User: The target is a bacterial DUF6916 domain-containing protein: MNRLPPMSATSFPPPDFELDDALYARALTWSDAQALAQQTVSFFMAEGEHTIGIDMQVLGATQTSIDTPGMLQFSLVFRGPRQPQLSQRTYRVRHAQLGDYAIFITPIAQSAGHVDYEACFSHAV

The starting design is an 83-residue minibinder: ETFTIYIKEKDKRFYIIVKDKDGNLLKDSSSSRRGKENYIEVVILDEDGKVKIVEIDYTIEGDKITFTATELTEGMTVTIIQQ

Folding the sequences together gives this model.
Amino acid sequence: MNRLPPMSATSFPPPDFELDDALYARALTWSDAQALAQQTVSFFMAEGEHTIGIDMQVLGATQTSIDTPGMLQFSLVFRGPRQPQLSQRTYRVRHAQLGDYAIFITPIAQSAGHVDYEACFSHAV
Amino acid sequence: ETFTIYIKEKDKRFYIIVKDKDGNLLKDSSSSRRGKENYIEVVILDEDGKVKIVEIDYTIEGDKITFTATELTEGMTVTIIQQ
């Protein structure tokens, strides 16, 4: 009785692909974005009843050059494999030290070896 | 609510600013519902931390982008800044 079946009575945390209100409420700050630059993150999604993860390189964090009073605006660019290509939507994204975020991405470029995605953020300060 | 932006490059960034009816800036981060394309999802938190997810759809015709916000609370305003 030391092994639990997948559907045991023991409660498990939500699957890694799940997007819940607590995840949506977590801010990805400019400090977080700077810390993520040049590091690897994993994008998670559901495939049937399984979670799959796709590793991405964070190519950079760029703050807007236009000063909008009361706002802090910046973007992240992610580089991933040619396959699978991710859709324009929100994913659960995990960094090993910072933990998880809900990040909406848009595909912005494709080349022979990779696909690039962008996320844009606006925060009141 | 429907508004239009003219752009020269369709893949330029959009930054979204949402304010409530009193003019307070809302906490925002981009989020989406799965399976939709040509949309931007904005996460809005009230003072109690309650999450509201707002979908802003868009269409592109040449250098014109039209945005439609279908779930805004009355009195909210949306500003889009292209970089």
């Amino acid at each position: 009785m030391n092994r639990l079946p997948p559907m045991s009575a023991t409660s498990f945390p939500p699957p890694d692909f799940e997007l819940d209100d607590a995840l949506y409420a977590r801010a990805l700050t400019w400090s977080d974005a700077q810390a993520l630059a040049q590091q690897t993150v994993s994008f998670f999604m559901a495939e049937g009843e399984h979670t799959i993860g796709i590793d991405m390189q964070v190519l950079g964090a760029t703050q807007t050059s236009i000063d909008t009073p009361g706002m802090l605006q910046f973007s992240l660019v992610f580089r991933g494999p040619r396959q699978p290509q991710l859709s324009q939507r929100t994913y659960r994204v995990r960094h090993a030290q910072l933990g998880d975020y809900a990040i909406f991405i848009t595909p912005i470029a494709q080349s022979a070896g990779h696909v690039d995605y962008e996320a844009c953020f606006s925060h009141a300060v | 609510e429907t508004f239009t932006i003219y752009i020269k490059e369709k893949d330029k960034r959009f930054y979204i600013i949402v304010k409530d009816k009193d003019g307070n800036l809302l906490k925002d981060s981009s989020s989406s519902r799965r399976g939709k394309e040509n949309y931007i999802e904005v996460v809005i938190l009230d003072e109690d931390g309650k999450v509201k997810i707002v979908e802003i759809d868009y269409t592109i015709e040449g250098d014109k982008i039209t945005f439609t916000a279908t779930e805004l609370t009355e009195g909210m305003t949306v500003t889009i800044i292209q970089q």

Where does it sit?

Advisor: All structures and binding outcomes here are computed predictions, not measurements. The binder lies across the target's strands, with binder Y15 against target Q73, F74, C120 and F121, and binder R13 in a salt bridge with target E118. Binder Y39 rests on target F104, while binder V43, L45, V51 and I53 cover a helical patch around target Y24 and A25. Binder I81 and Q83 reach the target loop bearing T64, I66 and T68.

User: What does D11→I + S32→M + G35→Y do as a first step?

Advisor: It comes out behind in the prediction, so the starting design remains the reference, meaning the best so far. Binder S32 originally leans on target T90, G35 grazes target R89, and D11 has no stable partner. The variant cannot be placed reliably, so contacts do not explain the loss.

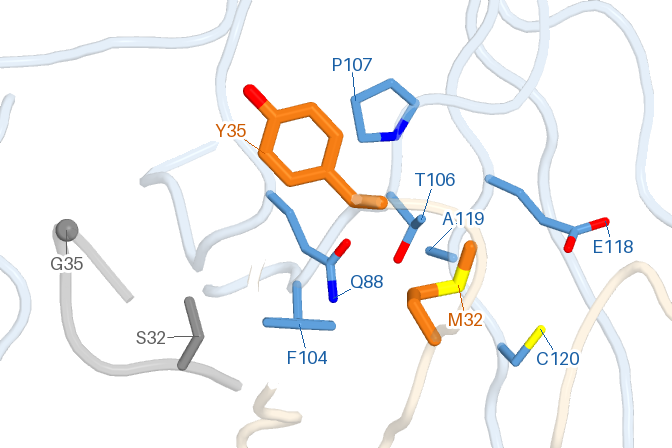
S32→M and G35→Y overlaid on the earlier pose near target Q88, F104 and E118, with old side chains gray, new ones orange and target residues blue. Each close-up shows one of several predicted models, with close polar atoms joined by dashes; the description keeps to bonds found in a majority of the models.

User: And I17→V + Y39→R + I81→M?

Advisor: A predicted loss. In the reference, these binder residues lie against target M71, F104 and T68, respectively. All three contact points change together and the variant's position is uncertain, so no single mutation can be blamed.

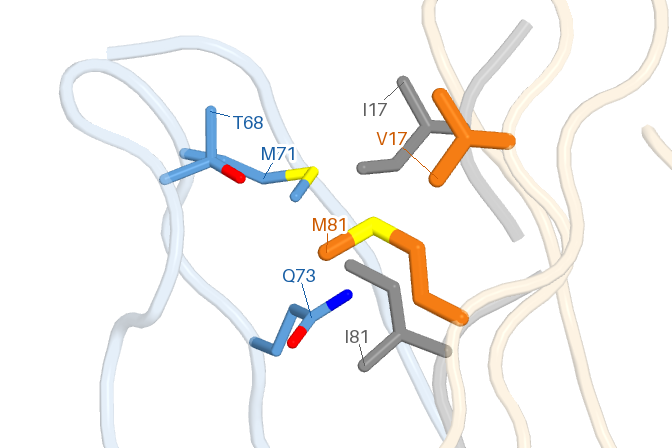
I81→M and I17→V beside target T68, M71 and Q73.

User: What about D28→V + R34→M?

Advisor: The modelled interface improves, and this becomes the reference. Binder V28, like the aspartate, only brushes target S122 and H123, while M34 just reaches target T106, where arginine had no lasting contact. Binder E37 gains a backbone hydrogen bond to target Q88, though Q83 loses its bond to target T64. Uncharged side chains may be easier to bury here, but neither mutation is isolated.

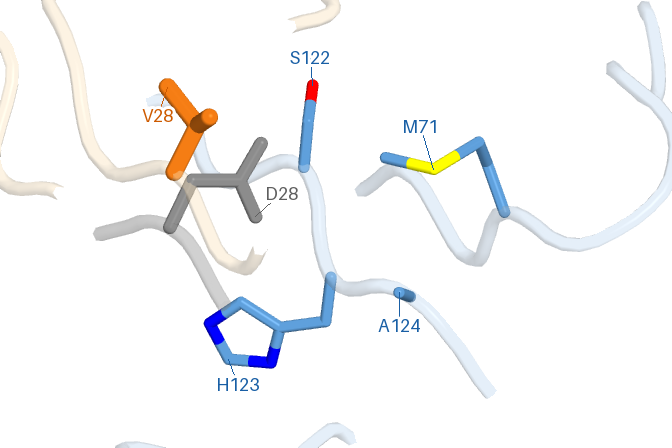
D28→V near target M71, S122, H123 and A124.

User: How does S31→P + I40→H fare?

Advisor: It falls far behind in the prediction. In the reference, binder S31 sits against target F104, which I40 also skims. No dependable pose emerges for the variant, leaving the cause open.

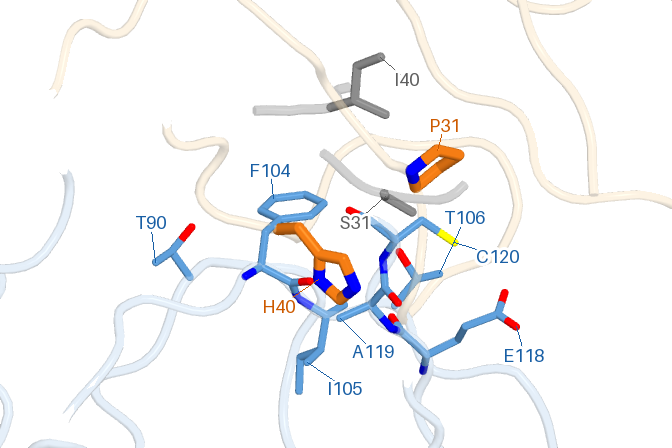
S31→P and I40→H overlaid on the earlier pose, near target F104, T106 and C120.

User: What happens with L26→V + V28→F + Y39→T?

Advisor: The modelled interaction gets weaker. Binder F28 settles against target S122 with a hydrogen bond between their backbones, and position 26 stays marginal. Binder T39 keeps the backbone bond to target Q88 but loses the tyrosine's other bond there and its contact with target F104. Losing that ring may outweigh what F28 adds.

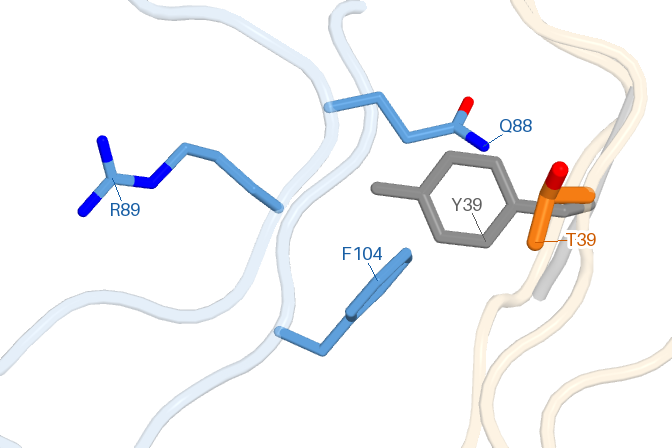
Y39→T beside target Q88, R89 and F104.

User: And L25→I?

Advisor: This is expected to reduce affinity. The binder residue stays on target M71 while trading target G70 for A124. New contacts appear elsewhere, including a hydrogen bond from binder E41 to target Y24, so the contacts offer no clear explanation.

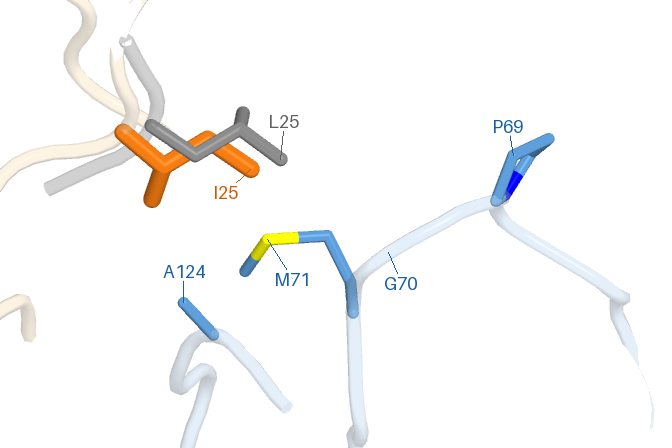
L25→I among target P69, G70, M71 and A124.

User: What does I40→H do alone?

Advisor: It gives a predicted loss. Histidine lies more fully against target F104 than isoleucine does, and binder E37 and E41 add contacts with target Q88 and Y24. The contacts do not account for the result: touching more of the target need not help.

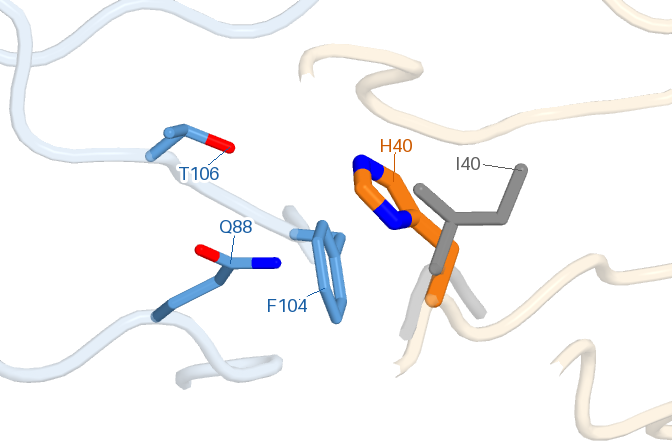
I40→H with target Q88, F104 and T106.

User: How about E37→H + I53→F + Q83→M?

Advisor: The modelled interface deteriorates sharply. These binder positions span the site: E37 bonds through its backbone to target Q88, I53 meets target Y24, and Q83 meets target I66. Without a trustworthy pose, it is unclear which region suffers.

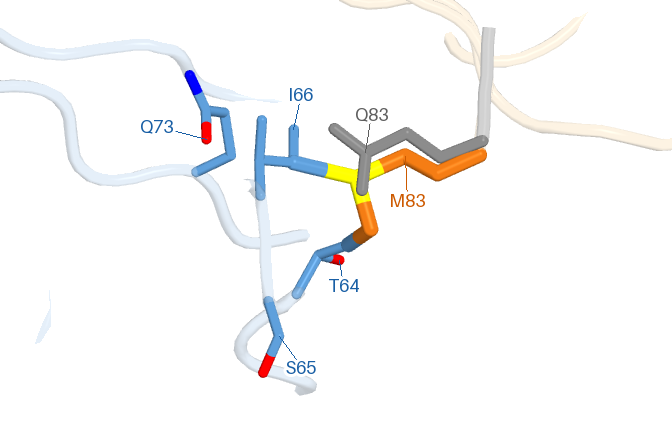
Q83→M near target T64, S65, I66 and Q73.

User: And Y39→G + I40→H?

Advisor: A large predicted loss, with no reliable placement. Glycine removes the binder ring that covers target F104. Since I40→H alone costs less, that removal probably adds to the damage.

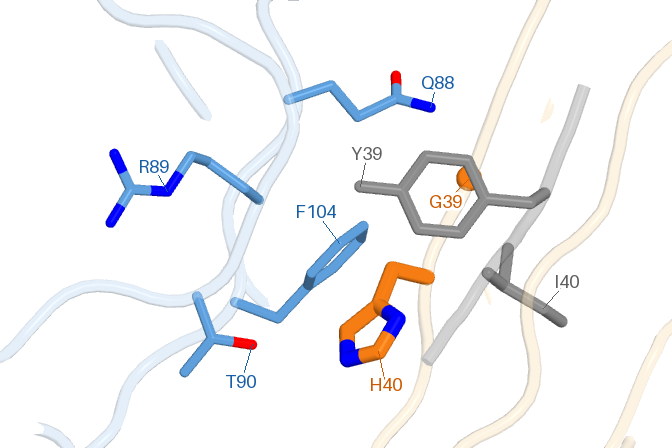
Y39→G and I40→H near target Q88, R89, T90 and F104.

User: What comes of K27→A + I44→V?

Advisor: The pair comes out far behind in the prediction. In the reference, binder K27 hydrogen-bonds to the backbone of target A25 and rests on target A27, while binder I44 has no consistent contact. Alanine lacks lysine's reach, but an uncertain pose and a second mutation prevent assigning the cause.

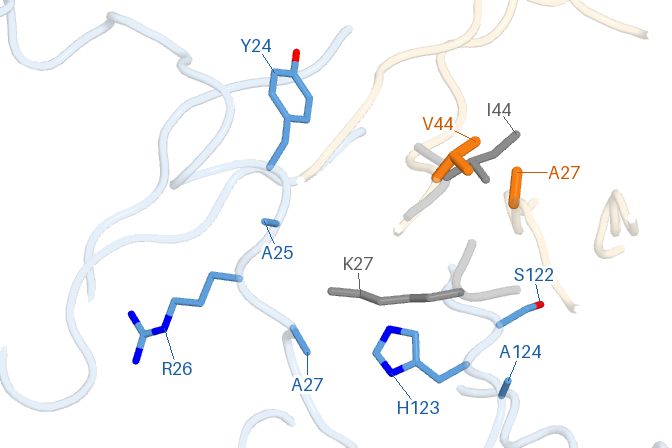
K27→A and I44→V overlaid on the earlier pose, near target Y24, A25, A27 and S122.

User: What about Y15→L + Y39→V?

Advisor: The modelled interaction weakens. Binder Y15 contacts target T64, Q73 and C120, whereas leucine meets only target I66, which binder Q83 now leaves. Binder V39 retains the backbone bond to target Q88 but no longer covers target F104. Both smaller side chains plausibly leave surface unfilled.

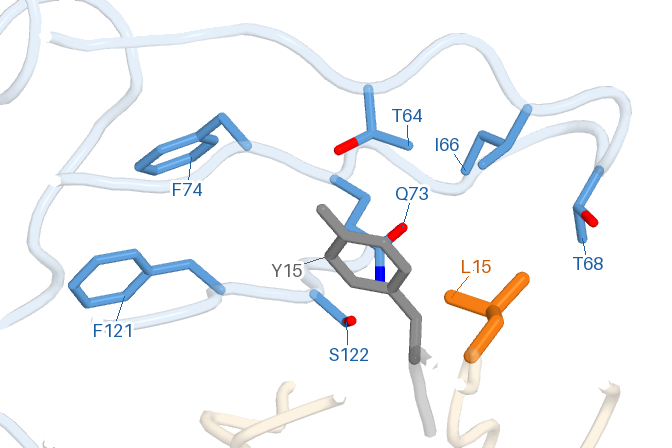
Y15→L with target T64, I66, Q73 and neighbouring residues.

User: And Y39→G by itself?

Advisor: It is expected to lower affinity. The backbone bond to target Q88 survives, as it needs no side chain, but the other bond to Q88 and the contact with target F104 vanish. New backbone bonds from binder R33 to target T106 and binder G35 to target Q88 apparently cannot replace the tyrosine.

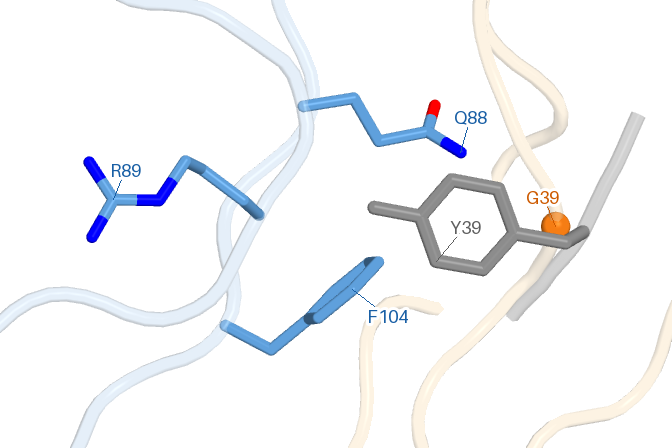
Y39→G beside target Q88, R89 and F104.

User: What does G35→N do?

Advisor: It lands behind the reference in the prediction. Binder G35 lightly touches target Q88 and T106; asparagine holds no contact, and binder E37 loses its backbone bond to target Q88. Glycine may permit a loop shape that larger residues disfavor.

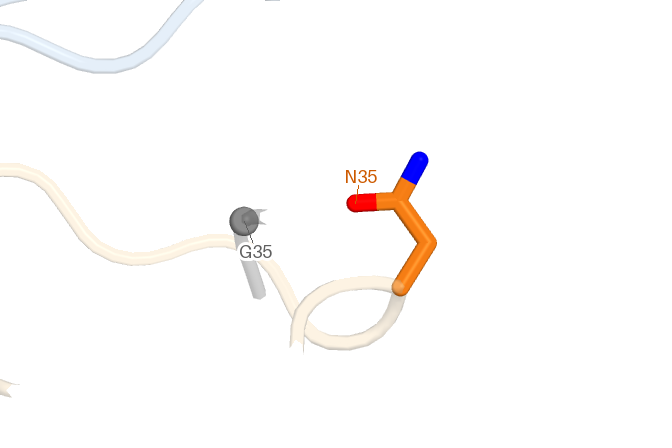
G35→N with the old binder overlaid on the new pose and no target residue near enough to draw.

User: How does K27→A + I40→H + L72→K fare?

Advisor: It comes out ahead in the prediction and becomes the reference. The binder shifts: its residue 27 leaves target A25 and A27 to graze target M71 and S122, and H40 lies on target F104. Binder V28 gains contact with target Q73 and a backbone bond to target S122, while Y15 leaves target Q73. Binder position 72 has no stable contact before or after.

I40→H loses alone, and K27→A loses alongside I44→V, so context matters. Releasing the lysine's hold may allow the new pose, though a contribution from L72→K cannot be excluded.

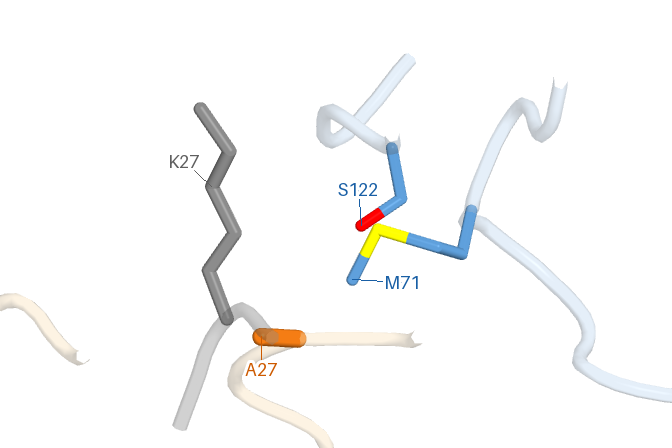
K27→A near target M71 and S122, with the old binder overlaid on the new pose.

User: What does Y15→L do on this reference?

Advisor: It brings a large predicted loss. Tyrosine rests on target I66, while leucine meets target T68 and the binder moves again. Despite some new contacts, binder V28 loses target Q73 and its backbone bond to target S122, suggesting that the ring helps hold the pose.

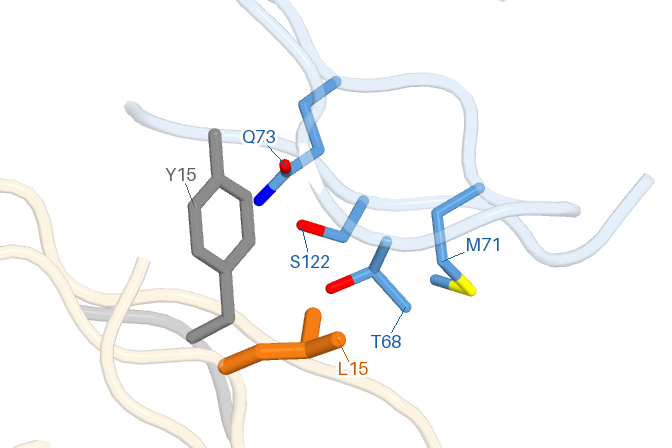
Y15→L near target T68, M71, Q73 and S122, with the old binder overlaid on the new pose.

User: And S31→P?

Advisor: A large predicted gain, carried forward as the new reference. Serine only skims target T106, whereas proline nestles against target C120. Nearby, binder V28 adds contact with target M71, S30 hydrogen-bonds to target T64, and M34 reaches target I108, although E41 loses its bond to target Y24. Proline restricts the backbone and may fix the loop in a shape that suits this pose. The earlier S31→P + I40→H variant differs only in lacking K27→A + L72→K, so the benefit appears to depend on one or both.

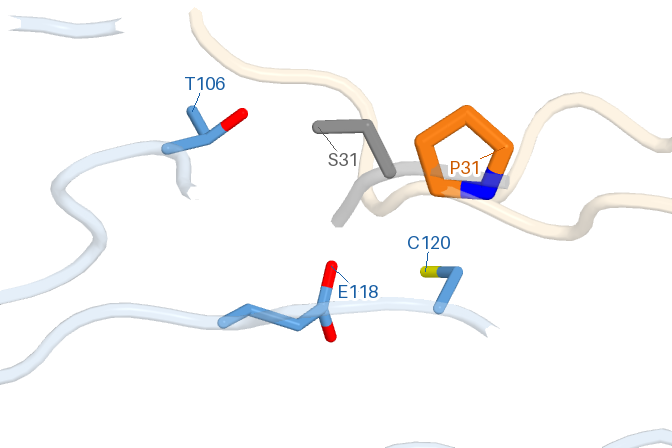
S31→P beside target T106, E118 and C120.

User: What about S32→Y + Y39→N + V51→Y?

Advisor: The modelled interaction gets much weaker, and no pose is convincing. In the reference, binder S32 hydrogen-bonds to target E118, Y39 engages target Q88 and F104, and V51 fits against target D21, Y24 and A25. The new tyrosines could crowd their sites while asparagine removes a useful ring, but these effects cannot be separated.

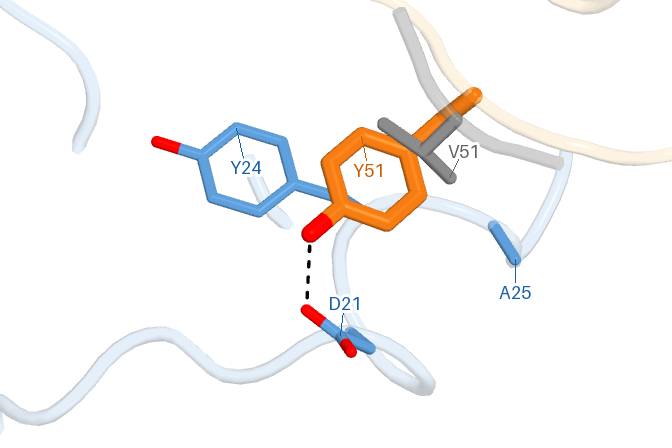
V51→Y against target D21, Y24 and A25.

User: What does Y39→T do alone?

Advisor: It is expected to reduce affinity greatly. Threonine merely brushes target Q88 and F104, without the tyrosine's hydrogen bonds. The binder shifts, gaining contacts at target Y24 but losing those from binder V28 to target Q73 and binder S30 to target T64. Y39 thus seems to steady distant parts of the interface too.

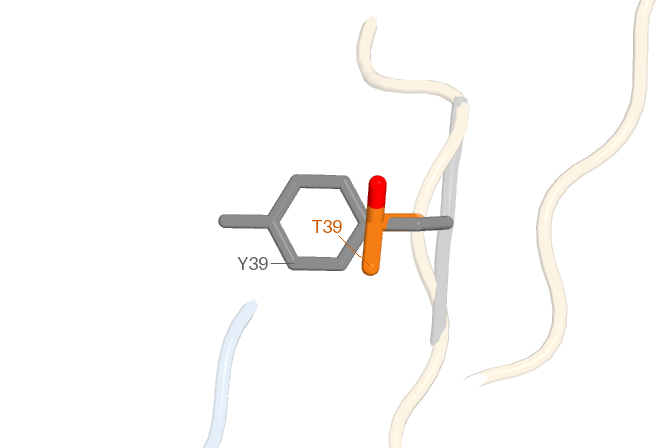
Y39→T with the old binder overlaid on the new pose and no target residue within drawing range.

User: And L45→V?

Advisor: The modelled interface deteriorates markedly. Binder L45 presses on target A25, while valine hardly reaches target Y24 and A25. With no other contact changes, the likely reason is that valine, though also hydrophobic, is too short.

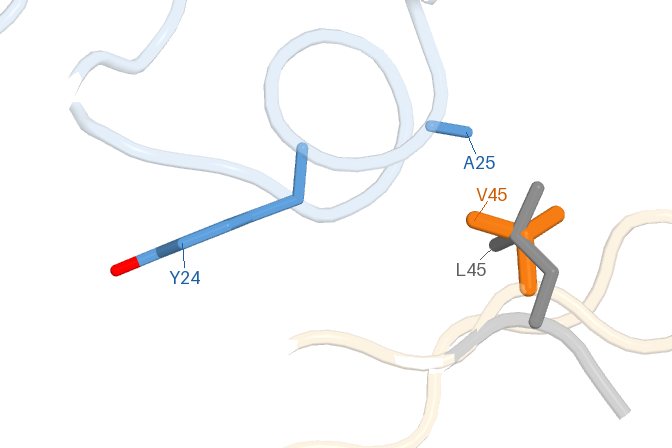
L45→V next to target Y24 and A25.

User: Which design is best overall?

Advisor: The one carrying K27→A + D28→V + S31→P + R34→M + I40→H + L72→K. It comes out far ahead of the start in the prediction, with a confidently modelled interface.

Its sequence is: ETFTIYIKEKDKRFYIIVKDKDGNLLAVSSPSRMGKENYHEVVILDEDGKVKIVEIDYTIEGDKITFTATEKTEGMTVTIIQQ

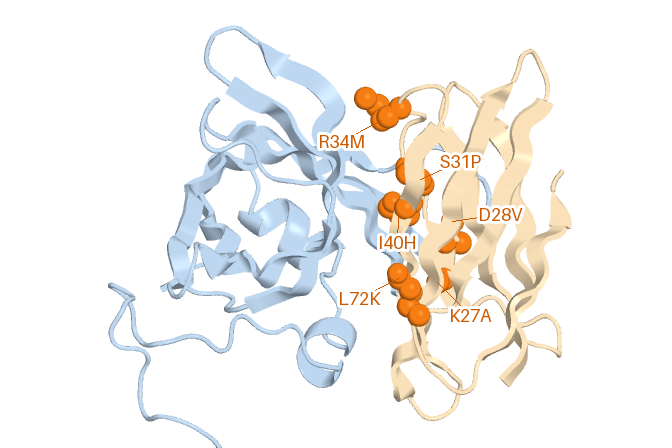
The whole final complex, with the target pale blue, the binder pale orange and side chains that differ from the start as orange spheres.

User: What does this target want from a binder?

Advisor: The predictions favor tyrosine at binder position 39, combining a ring against target F104 with hydrogen bonds to target Q88; every variant replacing it falls behind. They also favor tyrosine over leucine at position 15, by target I66, and leucine over isoleucine at 25, by target M71. The target's helical patch at Y24 and A25 takes hydrophobic cover from binder V43, L45, V51 and I53, with leucine's reach preferred at 45.

Across the target's strands, the favored design puts nonpolar binder residues V28 on target M71 and Q73, P31 on target C120, and M34 on target T106 and I108. Polar partners complete the fit: binder R13 and S32 with target E118, S30 with target T64, and E41 with target T90.

The predictions argue against shrinking the binder's side chains at 15, 39 and 45, or enlarging G35. They also caution against transferring P31 or H40 in isolation, since both appear in improved designs only alongside binder A27 and K72.